# Fitting an antibody to a bacterial response regulator domain

Let me begin with a phenylalanine. It sits in a loop just after a glutamate and a proline, a large aromatic side chain among acidic neighbors. It belongs to our target, a bacterial response regulatory domain-containing protein.

Here is the target sequence: MAKVLFIDDRLDEVIRQWQSSGCASNHELLPLEPFDSIERTCQMVNTFEPDVILIGYGLGKPDITGADVIRSLHEGGYSGYIIANSGSGTEQFNRAGVEIDGTANRSPRDLQKVVNNLTERRREK

And here is the starting antibody Fv: VH: EVQLLESGGGLVQPGGSLRLSCAASGLTVSDNAMTWVRQAPGKGLEWVSGINGKSGTTYYADSVKGRFTISRDNSKNTLYLQMNSLRAEDTAVYYCAKALAAYAPFQYWGQGTLVTVSS VL: DIQMTQSPSSLSASVGDRVTITCRSSQGIQNWLAWYQQKPEKAPQSLIYAAAALQSGVPSRFSGSGSGTDFTLTISNLQPEDFATYYCQQSWSDSSTFGGGTKVEIK

Structure prediction before any mutation:
């Protein structure tokens, strides 16, 4: 069972699809609206302590990207996995010079597959 | 199956102290956010204190800051609430809970233990 | 502290009714709101978190909505086991607070 934090502006639909797919019984999910502040996002990560963060490059804010958030999380010592939203792909994160652990699209089956694979790797270590 | 069992409640005089315990099974206290919530007789719920799993950062409601201390013993898989300088308004059933984050939502609850502060 | 105002404080309803309970925060809390159910002499149980996410094992007749300051819990097709007290809770600040509760009674 993994703790999953995802940041998405279409939370209601994703939550319903996640729960109907059976992922909710295997993992703890915290869906969050995009924050105006990197500091507030980092405070939430410190409070929730997620195993996996699902985040897009564009957060609906012209001055803040997912890469900015990832950079601050790494500087703060976040040790979990960071998965790019598949709509962004890895290219934008690579250009920004931040590392991510993989990609997923917003479909419940793809999210479940990515999270389950990461959880299995972690247990095998 | 997750089980949380509170103990240590009882009758105490104002100004006294008690330590509440919450023995956990089916989860690891050091890996999870844990919390104390209280409910005065016939009243609503009041969050009291929480502790993060990995970091161990502690949080307190203003009404108990400086008087109550949340702690844990990872070798015993047990959460504690040390209550000092008790007042009549601290009379309540105290629940421990496993939280998703340090202060909400509270997913698994214990049965509660009653603390009565009366002269 | 963030004040959480629930309304109504109590309501009477019949089995099969649709009931709506509201919760209003004194400042914006985005989707950091949870709902709990408590039956007499029992511990509370989680119903909804993140304003709209159903806790595992909660019947689909429960739903939550809202963001910002105004939130709603809806119970469709009220059942005998749903007569209870309901609490909202914000977790936006590191000093979490509950609403005052809404008692749902049989008419």
């Amino acid at each position: 069972m993994a703790k999953v934090l995802f940041i998405d502006d279409r939370l209601d639909e994703v939550i319903r699809q996640w729960q109907s797919s059976g992922c909710a019984s295997n993992h703890e999910l915290l869906p969050l609206e995009p924050f105006d502040s990197i500091e507030r996002t980092c405070q939430m990560v410190n409070t929730f302590e997620p195993d996996v963060i699902l985040i897009g490059y564009g957060l609906g804010k012209p001055d803040i990207t997912g890469a900015d958030v990832i950079r601050s999380l790494h500087e703060g010592g976040y040790s979990g996995y960071i998965i790019a939203n598949s709509g962004s792909g890895t290219e934008q994160f690579n250009r920004a010079g931040v590392e991510i652990d993989g990609t997923a699209n917003r479909s419940p089956r793809d999210l479940q597959k990515v999270v389950n694979n990461l959880t299995e790797r972690r247990r095998e270590k | 199956e997750v089980q949380l069992l509170e103990s240590g409640g009882g009758l105490v005089q104002p100004g006294g102290s008690l330590r509440l315990s919450c023995a956990a099974s089916g989860l690891t206290v050091s890996d999870n956010a844990m919390t104390w919530v209280r409910q005065a007789p016939g009243k609503g719920l009041e969050w009291v204190s929480g502790i993060n799993g990995k970091s161990g950062t502690t949080y307190y409601a203003d009404s108990v800051k400086g008087r109550f201390t949340i702690s844990r013993d990872n070798s015993k898989n047990t959460l504690y609430l040390q209550m000092n300088s008790l007042r009549a308004e601290d009379t309540a059933v105290y629940y421990c809970a496993k939280a998703l984050a340090a202060y909400a939502p509270f997913q698994y609850w214990g049965q509660g233990t009653l603390v009565t502060v009366s002269s | 502290d963030i004040q959480m105002t629930q309304s109504p404080s109590s309501l009477s309803a019949s089995v099969g009714d649709r009931v709506t309970i509201t919760c209003r925060s004194s400042q914006g809390i985005q989707n950091w709101l949870a709902w709990y159910q408590q039956k007499p002499e029992k511990a509370p149980q989680s119903l909804i978190y993140a304003a709209a996410a159903l806790q595992s094992g909660v019947p689909s007749r429960f739903s939550g909505s809202g963001s910002g300051t105004d939130f709603t819990l809806t119970i469709s097709n009220l059942q005998p086991e749903d007569f209870a007290t309901y609490y909202c809770q914000q977790s936006w600040s590191d000093s979490s607070t509950f609403g005052g509760g809404t008692k749902v009674e049989i008419k």

Residues are numbered sequentially along each chain, without an antibody numbering scheme. Every structure and outcome I describe was computed, and none was measured experimentally. Each mutant was built on the running best and compared with it. At the outset, that was the starting antibody, which had no reliably predicted position on the target.

## Heavy-chain G53R+K54P and light-chain Y49N+S91T

We began with changes in CDR-H2, the light-chain framework and CDR-L3, where the original residues had no assignable contacts. The combination was computed to be unfavorable. It did not dock convincingly either, so contacts could not explain the decline.

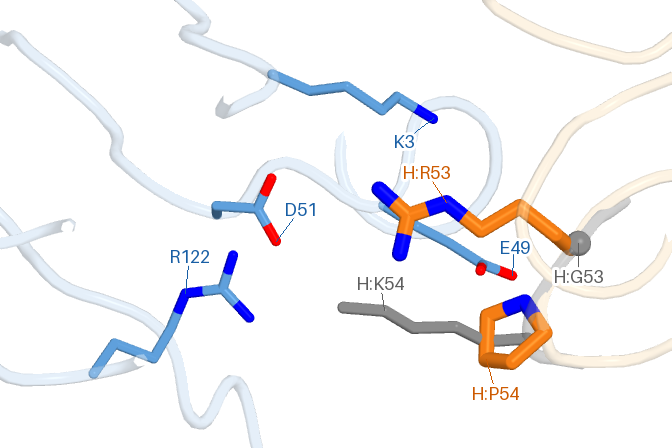
Heavy-chain K54P and G53R are shown with target K3, E49, D51 and R122, with old side chains gray, new ones orange and target residues blue. These views use one predicted model apiece and draw its polar contacts as dashes; a bond that most other predictions lack is treated as absent in the text.

## Heavy-chain K54G+Y103R

Next, a CDR-H2 lysine became glycine and a CDR-H3 tyrosine became arginine, neither having a known partner. This mutant was expected to be a weaker binder. Its placement remained uncertain, and so did the reason.

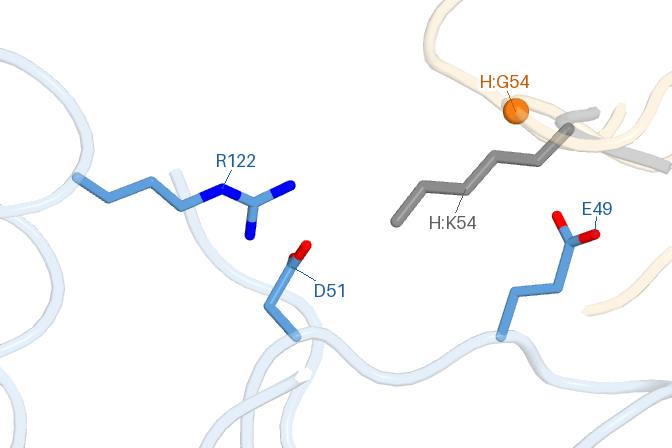
Heavy-chain K54G is shown with target E49, D51 and R122.

## Heavy-chain A102D and light-chain N31D+S91N+W92S

These changes, again at positions without established contacts, added acids to CDR-H3 and CDR-L1 and removed a large ring from CDR-L3. The modelled interface deteriorated. No trustworthy complex emerged to tell us why.

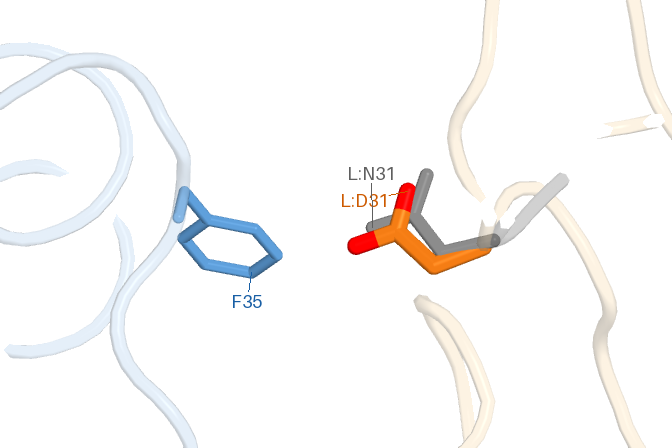
Light-chain N31D is shown with target F35, the old binder laid onto the new pose.

## Heavy-chain L100D and light-chain Y49P

Here a CDR-H3 leucine became an acid and a framework tyrosine became proline, with the partners of both unknown. The pair was computed to be unfavorable. Docking stayed unresolved, leaving no structural explanation.

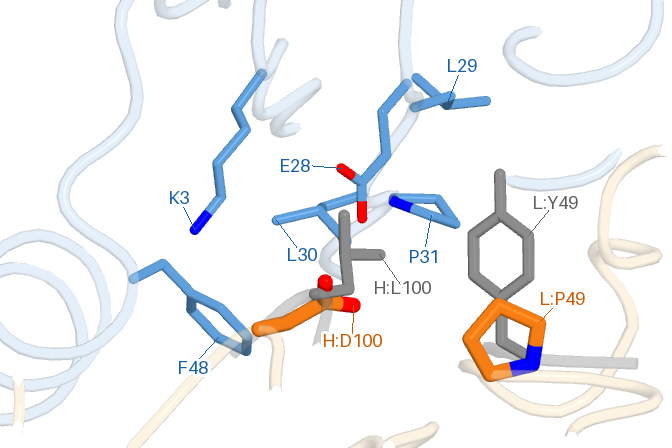
Heavy-chain L100D and light-chain Y49P are shown with target K3, E28, L29, L30, P31 and F48.

## Heavy-chain L100V and light-chain Q30V

Valine now replaced that same leucine and a CDR-L1 glutamine, which also lacked defined contacts. A weaker binder was expected, and there was no dependable geometry to interpret. The starting antibody remained the running best.

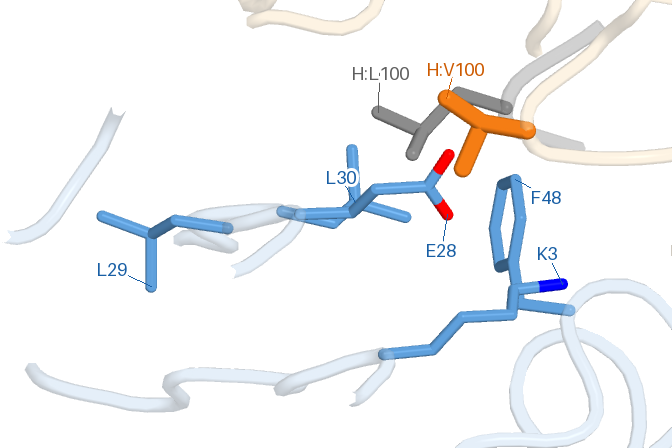
Heavy-chain L100V is shown with target K3, E28, L29, L30 and F48.

## Light-chain A52R

This change put a long, positive side chain in place of a CDR-L2 alanine with no identified partner. The modelled interface improved, and the mutant became the running best.

For the first time, the antibody settled into a credible position. The arginine formed a salt bridge with target D12 and packed against target I15, both helical residues. Arginine offers a charged tip on a hydrocarbon stem, so it probably anchored the antibody by suiting both neighbors at once.

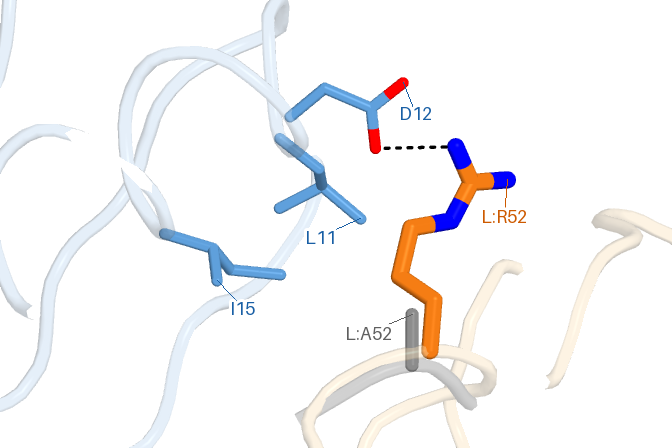
Light-chain A52R is shown with target L11, D12 and I15.

## Heavy-chain S55Y+Q107R

In CDR-H2, S55 hydrogen-bonded to target E49 through both backbone and side chain. In CDR-H3, Q107 only grazed target E28. Replacing them was computed to be strongly unfavorable.

The antibody lost its defined placement. Tyrosine may have been too large to reproduce serine's short-range bond, although the arginine could also have been responsible.

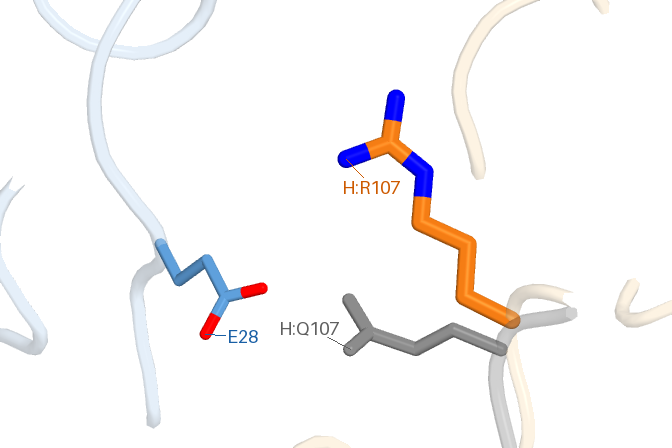
Heavy-chain Q107R is shown with target E28, the mutant laid onto the earlier design's pose.

## Heavy-chain L100Y and light-chain A50L

Heavy-chain L100 lay against target E28, L30 and F48, its backbone bonding to target K3. Light-chain A50, in CDR-L2, rested on target P31. With both enlarged, the modelled interface deteriorated sharply.

No reliable docking survived. Both original residues already touched the target, so I suspect that one or both lacked room to grow.

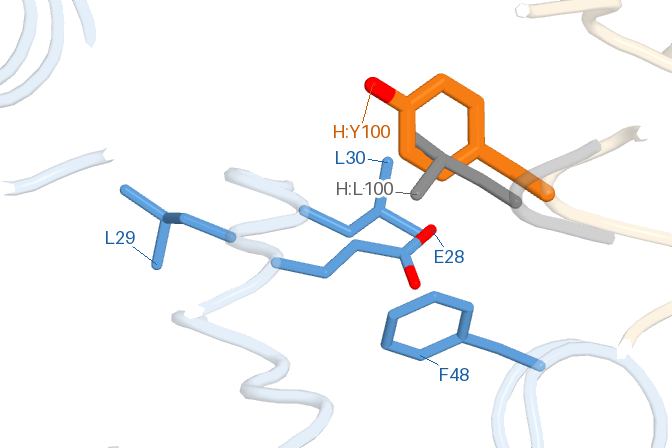
Heavy-chain L100Y is shown with target E28, L29, L30 and F48.

## Heavy-chain G53R

This CDR-H2 glycine made only glancing contact with target E49. Substituting arginine left predicted binding essentially unchanged, and the change was not kept.

The arginine formed a salt bridge with target D51, hydrogen-bonded with target E49 and packed against target K3. It also brought its positive charge near target K3 and R122. Repulsion may have cancelled the attraction.

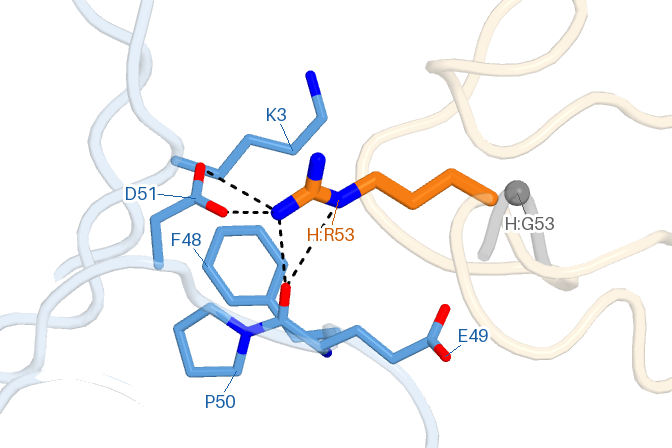
Heavy-chain G53R is shown with target K3, F48, E49, P50 and D51.

## Heavy-chain N32V+K54L and light-chain A53S+D94N

Of these residues, heavy-chain K54 was the most engaged, with a salt bridge to target D51 and both packing and a backbone hydrogen bond to target E49. Light-chain A53 brushed target I15 and P31, while the other two had no persistent partners. The mutant was expected to be a much weaker binder.

Its position became uncertain. Removing lysine's charge beside two acids was a plausible cause, but it was not tested alone.

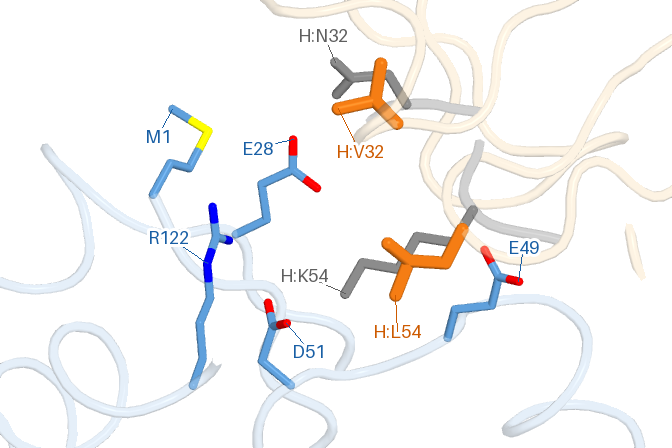
Heavy-chain K54L and N32V are shown with target M1, E28, E49, D51 and R122.

## Heavy-chain G53R and light-chain Q30L+W32L+W92F

The glycine beside target E49 became arginine again, now with three light-chain changes around our phenylalanine, target F35. All three original residues packed against it. Light-chain Q30 also bonded to the backbone of target E33 and P34, W32 touched target L32 and M44, and W92 touched target R40. The modelled interface improved greatly, and all four changes entered the running best.

Light-chain L30 gave up the hydrogen bonds and lay against target E33 and F35. Light-chain L32 kept target L32 and M44, while F92 preserved tryptophan's contacts, including a backbone bond to target R40. Heavy-chain R53 again paired with target D51. Perhaps smaller hydrophobic residues seated better than the two tryptophans, though no individual change could be credited.

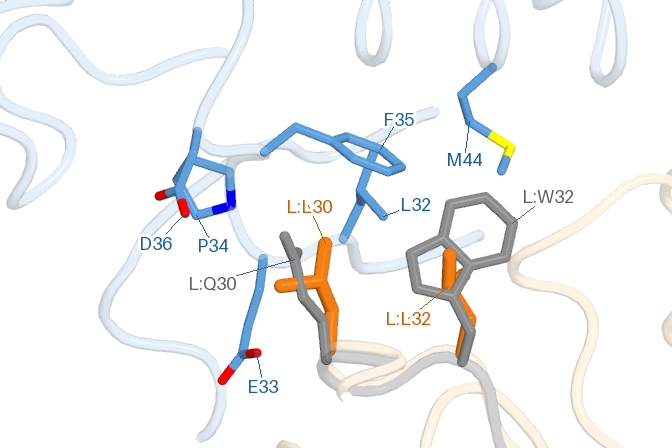
Light-chain W32L and Q30L are shown with target L32, E33, P34, F35, D36 and M44.

## Light-chain L30F+Y49W

Light-chain L30 packed against target E33 and F35, while framework Y49 touched target P31 and hydrogen-bonded to the backbone of target L29. Enlarging both was computed to be roughly neutral, so the running best stood.

The new phenylalanine additionally reached target P34, but the tryptophan lost tyrosine's bond and hardly met the surface. A gain and a loss may have balanced.

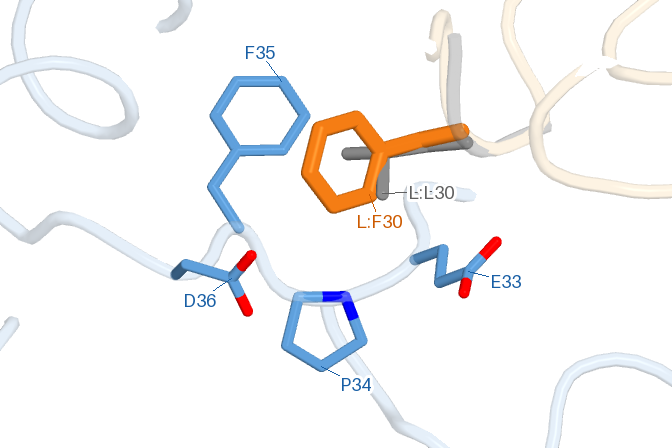
Light-chain L30F is shown with target E33, P34, F35 and D36.

## Light-chain N31F

This CDR-L1 asparagine hydrogen-bonded to the backbone of target P31 and E33, and packed against target L11, L32 and E33. Phenylalanine in its place was computed to be highly unfavorable.

The ring still touched target L11 and E33, but both hydrogen bonds vanished, as did one from light-chain S67 to target E33. This stretch of backbone apparently needed a polar partner, a role that phenylalanine could not fill.

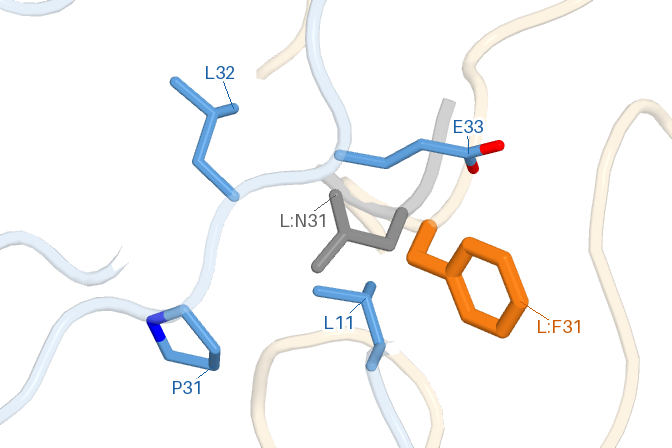
Light-chain N31F is shown with target L11, P31, L32 and E33.

## Heavy-chain R53G

This reversal removed the arginine that paired with target D51, bonded to target E49 and lay beside the positive target K3. The modelled interface held about level, and the running best kept its arginine.

Glycine retained just a backbone bond to target E49. The arginine had now proved neutral in two backgrounds, suggesting that the earlier large gain came from the light-chain changes. An added salt bridge need not bring a net benefit.

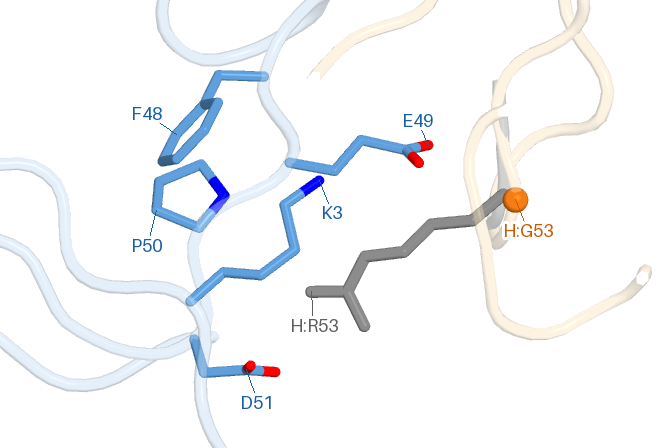
Heavy-chain R53G is shown with target K3, F48, E49, P50 and D51.

## Light-chain L30N+A53V

Light-chain L30 rested against target E33 and F35, whereas A53, in CDR-L2, had no consistent contact. This mutant was expected to be a stronger binder and became the running best.

Asparagine kept the packing and restored the bonds that glutamine had made to the backbone of target E33 and P34. Valine reached target I15 and P31, and light-chain L32 regained target F35. Either polar pairing or added hydrophobic contact could have helped, since the changes arrived together.

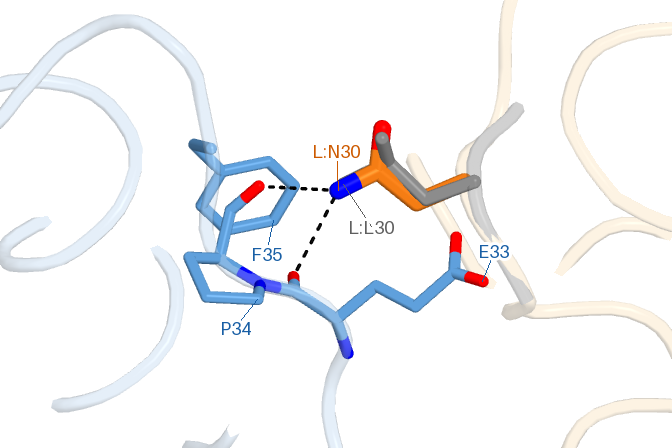
Light-chain L30N is shown with target E33, P34 and F35.

## Heavy-chain N32D and light-chain Y49P+R52K+S91P

Heavy-chain N32, in CDR-H1, hydrogen-bonded to target K3. On the light chain, Y49 bonded to the backbone of target L29 and packed against target L29 and L30, R52 engaged target D12 and I15, and S91 skimmed target M44. With these replaced, the modelled interface deteriorated.

Aspartate gained a salt bridge to target K3, and lysine kept the one to target D12 but lost target I15. Neither proline held a contact. The lost packing and tyrosine bond probably outweighed the new charge pair.

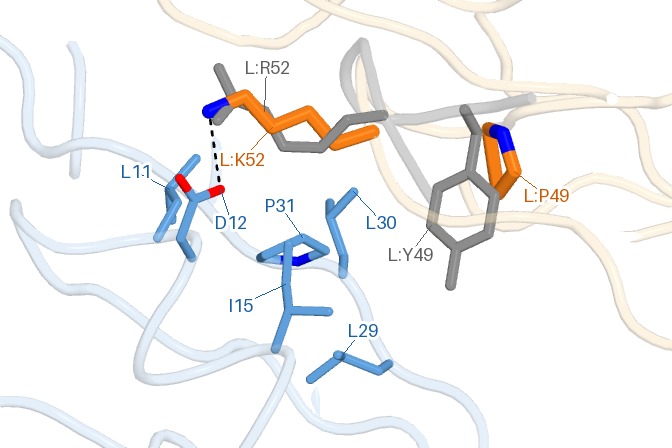
Light-chain R52K and Y49P are shown with target L11, D12, I15, L29, L30 and P31.

## What this target wants

The best design overall carried heavy-chain G53R and light-chain Q30N+W32L+A52R+A53V+W92F. It had a confidently modelled interface and was expected to be a much stronger binder than the start.

Here is its sequence: VH: EVQLLESGGGLVQPGGSLRLSCAASGLTVSDNAMTWVRQAPGKGLEWVSGINRKSGTTYYADSVKGRFTISRDNSKNTLYLQMNSLRAEDTAVYYCAKALAAYAPFQYWGQGTLVTVSS VL: DIQMTQSPSSLSASVGDRVTITCRSSQGINNLLAWYQQKPEKAPQSLIYAARVLQSGVPSRFSGSGSGTDFTLTISNLQPEDFATYYCQQSFSDSSTFGGGTKVEIK

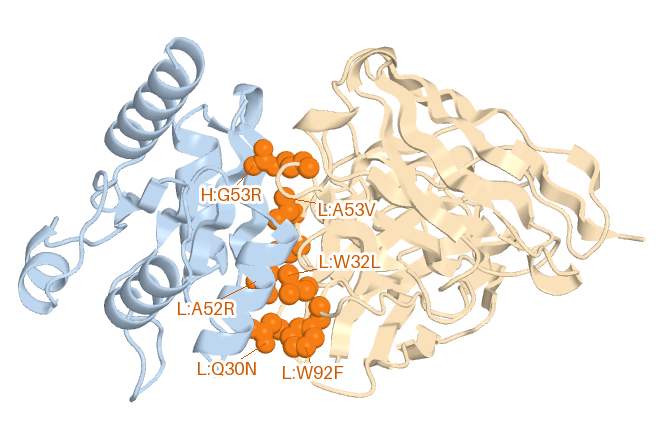
The whole final complex is shown with the target pale blue, the binder pale orange and side chains that differ from the start as orange spheres.

The clearest preferences came from single changes. The predictions favored arginine at light-chain 52, spanning target D12 and I15, and asparagine at light-chain 31, bonding to the backbone of target P31 and E33.

With less certainty about each position, they favored leucine at light-chain 32 and phenylalanine at 92 around target F35, a polar amide at 30 beside the loop backbone, and valine at 53 against target I15 and P31. Light-chain Y49 supplied both packing and a backbone-directed hydrogen bond.

On the heavy chain, the favored design kept K54 and S55 facing the acidic target E49 and D51, and L100 against target F48. Position 53 accepted glycine or arginine about equally.

Above all, the predictions argued against trading the hydrogen bonds of light-chain N31 for an aromatic ring. More tentatively, they discouraged removing the charge at heavy-chain 54, placing proline at light-chain 49, and adding bulk at heavy-chain 55 and 100 or light-chain 50.